Q: The target is a DUF523 domain-containing protein from Eubacteriales: MVIVSACLVGIKCRYNGKCTNIEYLQNLITTGEALPLCPEVLGGLPIPRPCCEIVNHANEKKVINTKNEDITSFFKEGATKTLQIAQIVNAKIAVLQSRSPSCGYLKIYDGSFSGNFVKGNGFTSQMLLENDIKIFTEQQLNEFKEYYNKK

The starting minibinder is: MSEFIEKLKEEFKKEFGENDQLYQDLKAIFKQLEKFENMSDEEIEKILLRFLRASKKGKNFVEKFEKQ

Backbone model:
Amino acid sequence: MVIVSACLVGIKCRYNGKCTNIEYLQNLITTGEALPLCPEVLGGLPIPRPCCEIVNHANEKKVINTKNEDITSFFKEGATKTLQIAQIVNAKIAVLQSRSPSCGYLKIYDGSFSGNFVKGNGFTSQMLLENDIKIFTEQQLNEFKEYYNKK
Amino acid sequence: MSEFIEKLKEEFKKEFGENDQLYQDLKAIFKQLEKFENMSDEEIEKILLRFLRASKKGKNFVEKFEKQ
């Protein structure tokens, strides 16, 4: 079973209520090979919601939105629920939305709200990596396909 | 919402309770799935059943449920 970010398969769960529709991933859901999850919604965040980015405060990662609210607890809860479900279905791979504070992998927004990036992982991506789940983003779809089809 | 999904949720809640963790996960997954633009009720049903079958408790429940 593959975990996929729900916003990549037609679920309108991004902060602005939008989604992307990647046919290859949607077909995996149809065949029963993938399970769509939105960690931010699982953690209790509404749709729509203000933009947010990961910031570092006193050597601690936090998630701050454009209203200057600390919403870190929702991201931690979403990561925990995502891992719990992933373990129930024995998922070893996830294809996640790039750059987000929850699902970003290797590259995330830097907390300046200026469109700039830094190396790092979102809360869910980090949780899954620490539990031996391999991560791809929608920007690595070809790499995912090669890896998945060799298994 | 299909009658199958409603019955599945009702009978799971009746057997294990509102606060059962697997029931809460089932509800959370369904709540997201119903926002799929191009997913039929039958596809949603299959995903929910596959999720339940992944654990011993859920598998035993589904086997009883499908015999009715």

A: Every structure and binding outcome discussed here is computed rather than measured.

Q: Binder I29, in helix 2, rests against target I85. Is the I29L variant predicted to gain or lose affinity compared with the starting design?

A: It gains predicted affinity and becomes the current lead. L29 only grazes target L37, L42 and I85, so the contacts don't explain the gain. Leucine's greater preference for helices may help.

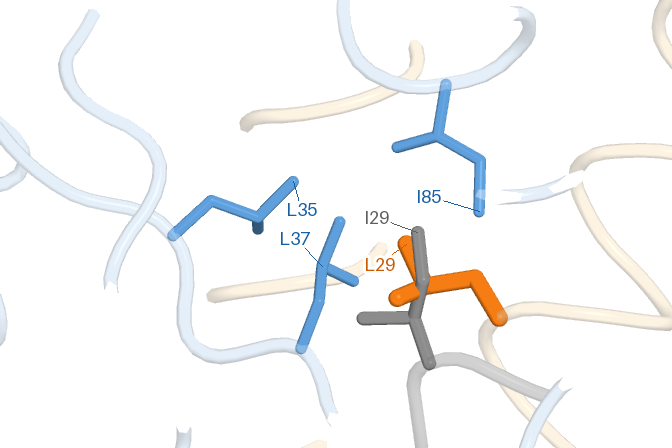
Binder I29L near target L35, L37 and I85, with the old side chain gray, the new one orange and target residues blue. Dashes in these pictures mark polar contacts in a single prediction; the discussion ignores those that don't recur across predictions.

Q: Binder L33, also in helix 2, has no consistent contact with the target. Does L33Y weaken the interaction?

A: No, the modelled interaction is essentially unaffected, so the mutation is not kept. Y33 lies against target P36 and hydrogen-bonds to its backbone, but binder Q32 loses its own bond to that backbone. The exchange may cancel out.

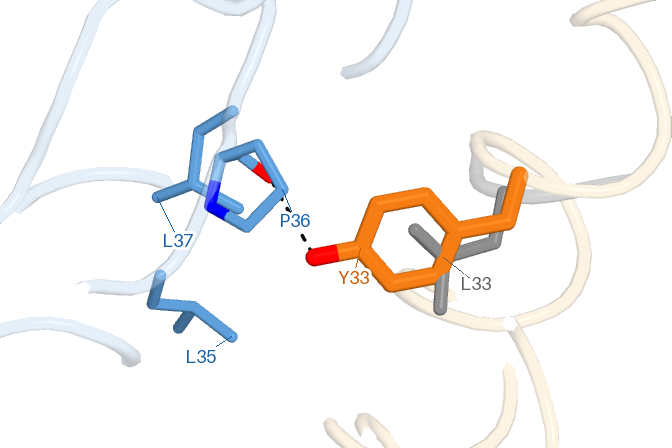
Binder L33Y beside target L35, P36 and L37.

Q: Now L33Y comes with A28D and R50N. Binder A28, in helix 2, touches target K81, while R50, in helix 3, touches target G32 and hydrogen-bonds to the backbone of target I29. Any binding penalty?

A: None; the prediction is a bonus, and all three mutations enter the current lead. D28 forms a salt bridge with K81, and Y33 again takes over the bond to P36. N50 keeps the G32 contact without the I29 bond, while binder K46 gains a bond to the backbone of target T30. The charge pairing is a plausible contributor, but its share is not isolated.

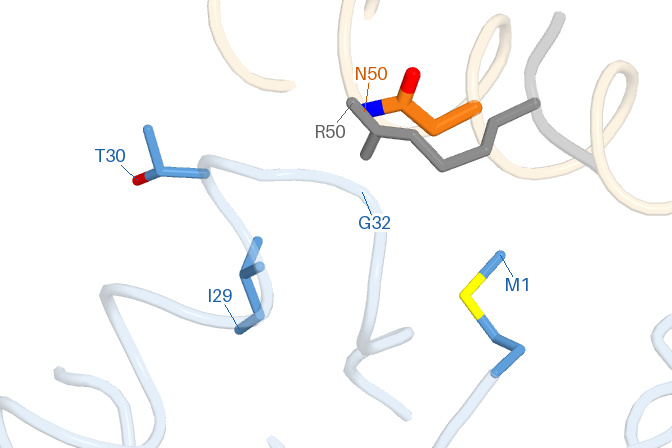
Binder R50N among target M1, I29, T30 and G32.

Q: Binder F36, in a loop, nestles among target I11, C13, C38, V41 and I47. Binder F51, in helix 3, meets target L35, I85, I88 and V89. Is the F36E/F51A variant predicted to strengthen or weaken binding?

A: It is predicted to weaken it greatly, and is dropped. E36 just brushes target K12, and A51 retains only L35. Both rings covered nonpolar patches, which a charged glutamate and a tiny alanine probably cannot do.

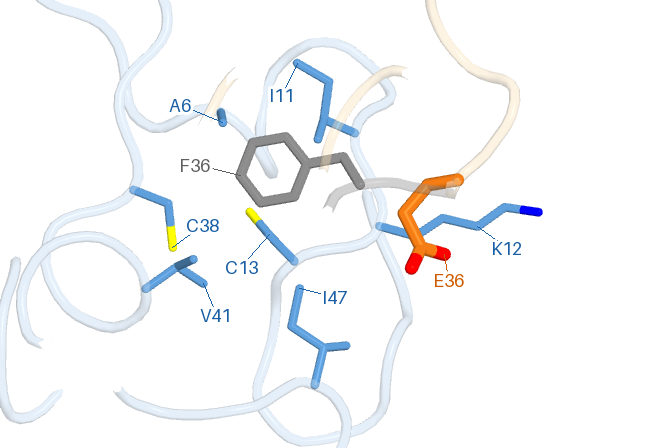
Binder F36E with target A6, I11, K12, C13, C38, V41 and I47.

Q: Take D28N, F36L and N38F. Binder D28 pairs with target K81, F36 fills its nonpolar pocket, and loop residue N38 touches target K12 and hydrogen-bonds to the backbone of target G10. True or false: this variant would outperform the current lead in binding.

A: False, it is predicted to underperform badly and is discarded. It has no reliable docked arrangement, so there are no new contacts to read. Removing a charge, an aromatic ring and a hydrogen-bonding side chain could each do harm.

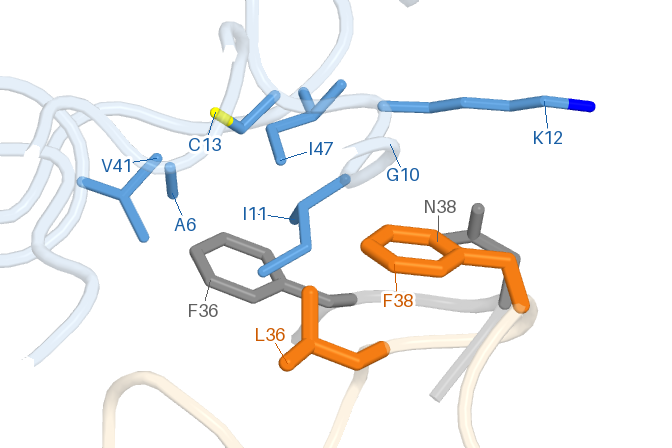
Binder F36L and N38F, overlaid on the earlier design's pose, near target G10, I11, K12, C13 and V41.

Q: Binder Y33 bonds to target P36, binder I47 in helix 3 touches target I29 and P36, and F51 covers its nonpolar patch. How does the Y33M/I47V/F51S variant fare against the current lead?

A: It fares far worse in the prediction, so the lead stands. M33 finds no lasting contact, V47 touches target L35 and P36, and S51 merely skims target M1, L35 and V89. Losing the two aromatic rings probably matters more than trimming isoleucine to valine, though the effects are not separated.

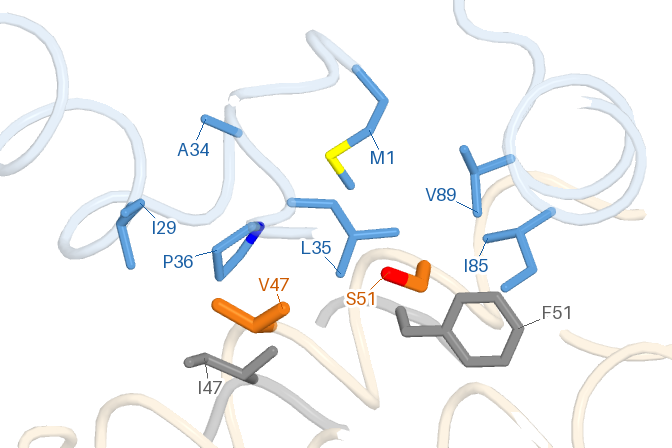
Binder F51S and I47V near target I29, L35, P36, I85 and V89.

Q: Binder L22, in helix 2, leans on target I88, and binder I47 on target I29 and P36. Does the L22V/I47E variant gain or lose affinity?

A: It loses a great deal of predicted affinity and is set aside. V22 still reaches I88, but E47 has no stable partner. Binder D25 and L29 also lose target I85, and binder Q32 loses its bond to the backbone of target C38. A negative charge may be unwelcome on this nonpolar surface, although the shorter V22 could contribute.

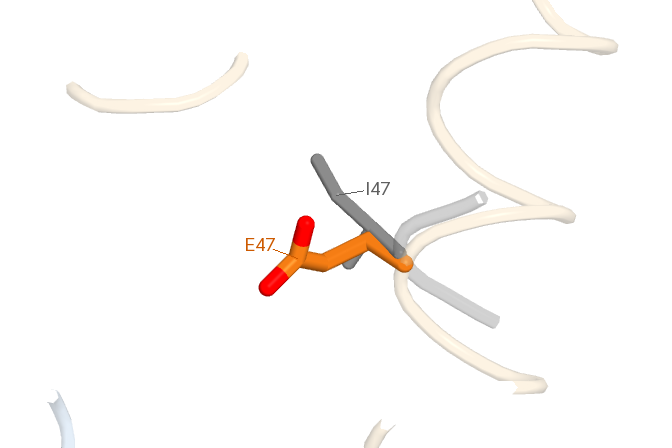
Binder I47E, with the earlier binder overlaid on the new pose and no target residue near enough to draw.

Q: Binder K46, in helix 3, hydrogen-bonds to the backbone of target T30. Does K46A weaken the interaction?

A: No, predicted binding is essentially unchanged, and the lead keeps K46. Alanine makes no regular contact, so the bond appears dispensable, perhaps because water competes well for a flexible lysine.

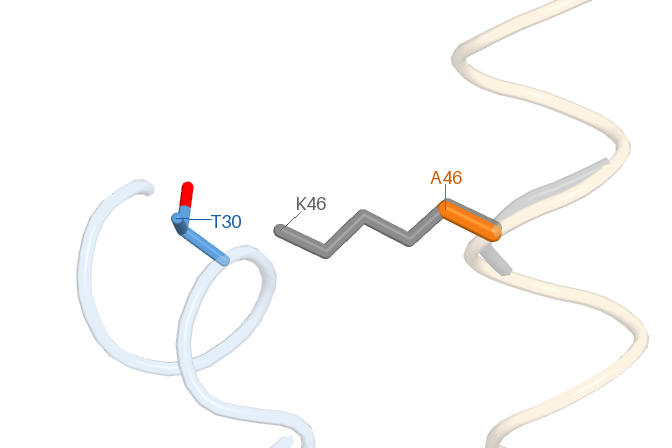
Binder K46A beside target T30.

Q: Binder Q32, in helix 2, lies against target L37, V41 and L42 and hydrogen-bonds to the backbone of target C38. Any binding penalty from Q32N?

A: Yes, a predicted penalty, so Q32 stays. N32 touches only L42 and bonds to that backbone instead. Asparagine has the same amide on a chain one carbon shorter, which suggests that glutamine's reach matters here.

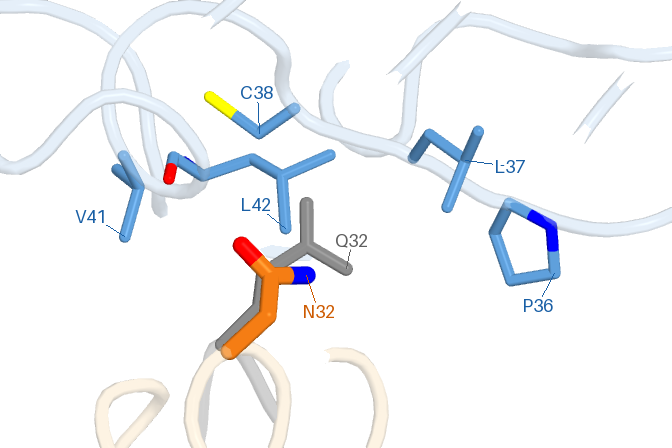
Binder Q32N among target P36, L37, C38, V41 and L42.

Q: Binder Y33 sits on target P36, and binder N50 touches target G32. Is the Y33D/N50H variant predicted to strengthen or weaken binding?

A: It is predicted to weaken it sharply and is not retained. Its placement on the target is too uncertain to assign contacts. Aspartate lacks tyrosine's ring and reach and brings a charge toward nonpolar residues, a possible cause, but H50 cannot be ruled out.

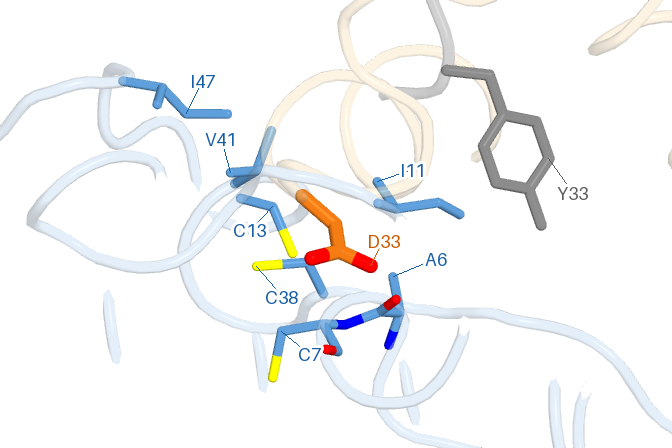
Binder Y33D, overlaid on the earlier design's pose, with target A6, C7, I11, C13, C38, V41 and I47.

Q: In helix 3, binder I47 touches target I29 and P36, N50 touches target G32, and F51 spans target L35, I85, I88 and V89. True or false: the I47E/N50E/F51L variant would outperform the current lead.

A: False, it is expected to fall far short, leaving the lead unchanged. No trustworthy binding geometry emerges. Neighboring negative charges and a smaller side chain at 51 may together unsettle this face of the helix.

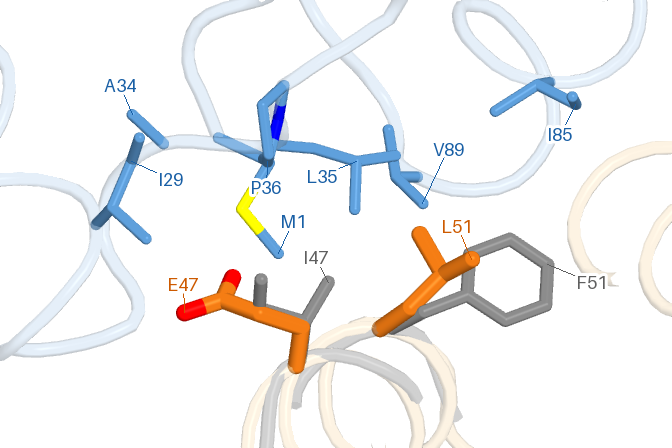
Binder F51L and I47E, overlaid on the earlier design's pose, near target I29, L35, P36, I85 and V89.

Q: Binder L22 contacts target I88, and binder Y33 bonds to target P36. How does the L22W/Y33V variant fare?

A: Its predicted binding is much worse, and neither mutation is kept. W22 still touches I88, but V33 holds no target contact. Helix 3 gains contacts around target I29 and T30, while binder L29 loses target I85 and binder N38 loses its bond to target G10. Bulky tryptophan, the missing tyrosine or both may shift the fit.

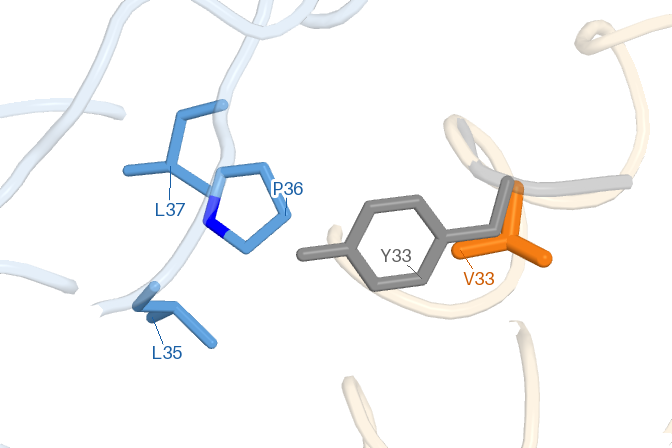
Binder Y33V beside target L35, P36 and L37.

Q: In helix 2, binder D25 rests on target I85 and binder K35 on target V41. Does the D25S/K35S variant gain or lose affinity?

A: It gains predicted affinity and becomes the current lead. S25 lightly brushes target Q84, I85 and I88, and S35 just grazes V41. With no firm contact added, the benefit may come from taking charged groups off nonpolar surfaces, where they are costly to strip of water.

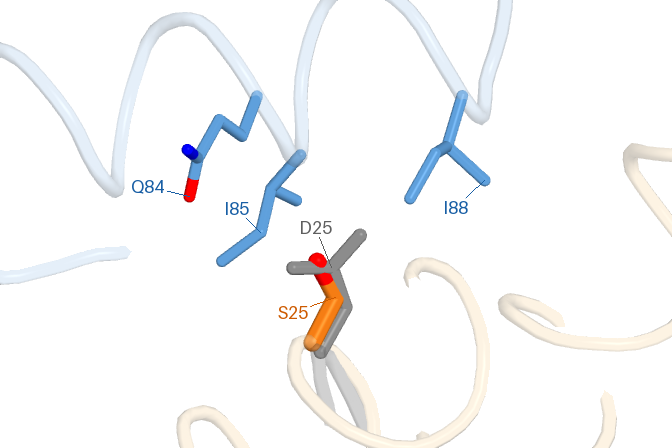
Binder D25S near target Q84, I85 and I88.

Q: Binder L22 touches target I88. In helix 3, binder I47 touches target I29 and P36, and A54 touches target V89. Does L22I/I47N/A54G weaken the interaction?

A: No, the modelled interaction tightens, and all three are carried forward. I22 keeps I88, N47 keeps only P36, and G54 has glancing contact with I88 and V89. Binder K46 now also rests against target T30. These contacts don't readily explain the gain, but position 47 evidently accepts a neutral polar residue in this setting.

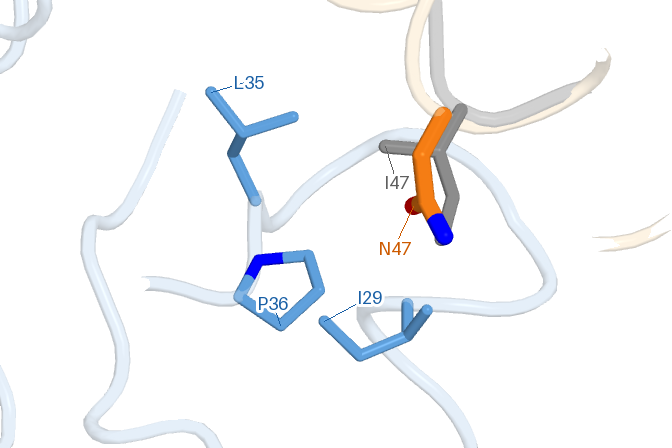
Binder I47N with target I29, L35 and P36.

Q: Neither binder F12, in helix 1, nor E37, in the loop, has a steady hold on the target. Any binding penalty from F12Y/E37P?

A: None is predicted, and no bonus either, so the lead stays. Y12 remains out of contact, while P37 touches target K12, apparently to little effect.

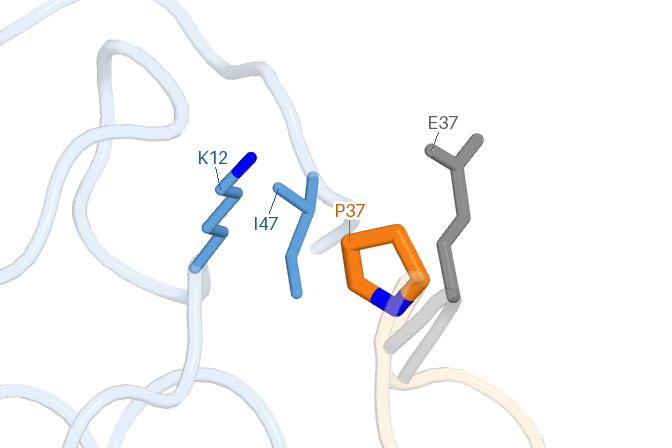
Binder E37P near target K12 and I47.

Q: Binder Y33 bonds to target P36, and F36 now sits among target A6, I11, C13, C38, V41 and I47. Is the Y33Q/F36R variant predicted to strengthen or weaken binding?

A: It is predicted to weaken it severely and is dropped. Neither Q33 nor R36 maintains a target contact. Flexible polar side chains probably substitute poorly for rings here, especially a charged arginine at a nonpolar pocket.

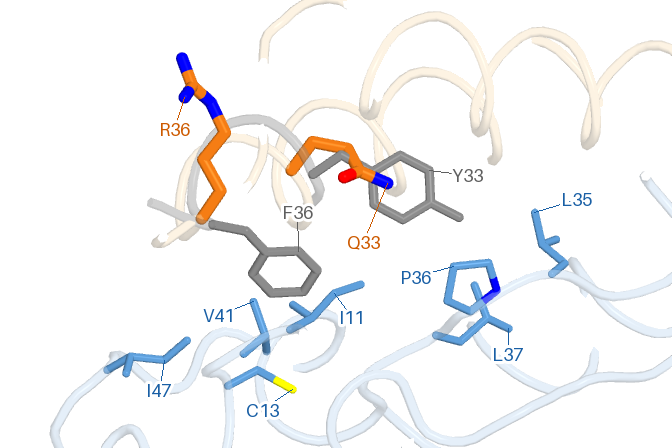
Binder F36R and Y33Q with target I11, C13, L35, P36, L37, V41 and I47.

Q: Binder K64, in helix 4, has no consistent target contact. True or false: the K64R variant would outperform the current lead.

A: False, the two are predicted to tie, and K64 stays. R64 is also out of contact, so swapping one positive side chain for another here probably changes little.

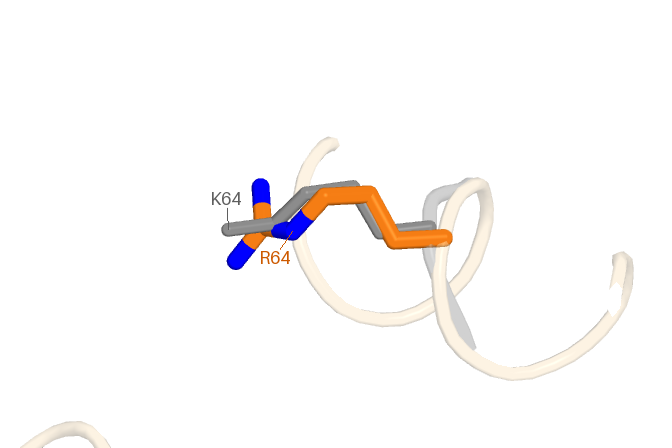
Binder K64R, with no target residue close enough to be shown.

Q: Which design comes out best overall?

A: The one carrying L22I, D25S, A28D, I29L, L33Y, K35S, I47N, R50N and A54G. Its predicted binding is far better than the starting design's, and its interface is modelled with confidence.

Its sequence is: MSEFIEKLKEEFKKEFGENDQIYQSLKDLFKQYESFENMSDEEIEKNLLNFLRGSKKGKNFVEKFEKQ

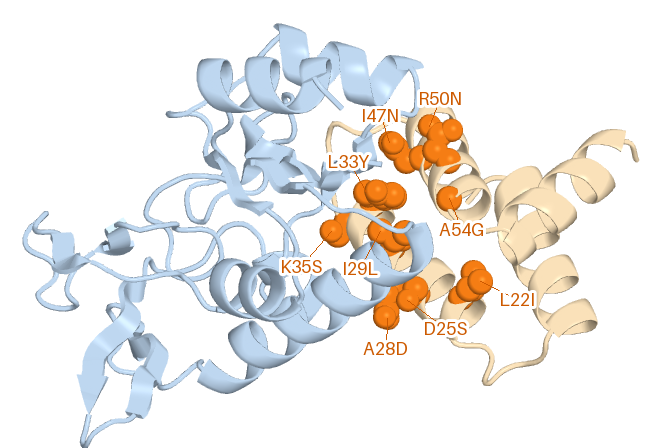
The final complex, with the target pale blue, the binder pale orange and side chains that differ from the start as orange spheres.

Q: What does this target want from a binder?

A: The predictions favor aromatic rings on two nonpolar patches: binder F36 in the pocket around target I11, C13 and V41, and binder F51 across target L35, I85, I88 and V89. Every variant replacing either does far worse, though always alongside other mutations. Aliphatic side chains at binder 22 and 29 cover target I88 and I85.

Around these, the predictions favor polar groups that reach the target's backbone: binder Q32 to C38, Y33 to P36 and N38 to G10. The evidence for glutamine's length is the most direct. Tyrosine brings no gain alone, yet every variant that later removes it suffers. An acidic residue at binder 28 complements target K81, while small neutral residues suit binder 25 and 35. Binder K46's hydrogen bond appears optional.

The predictions argue against shortening Q32, giving up the aromatic rings, or placing charges against nonpolar target surface, as at binder 36 and 47.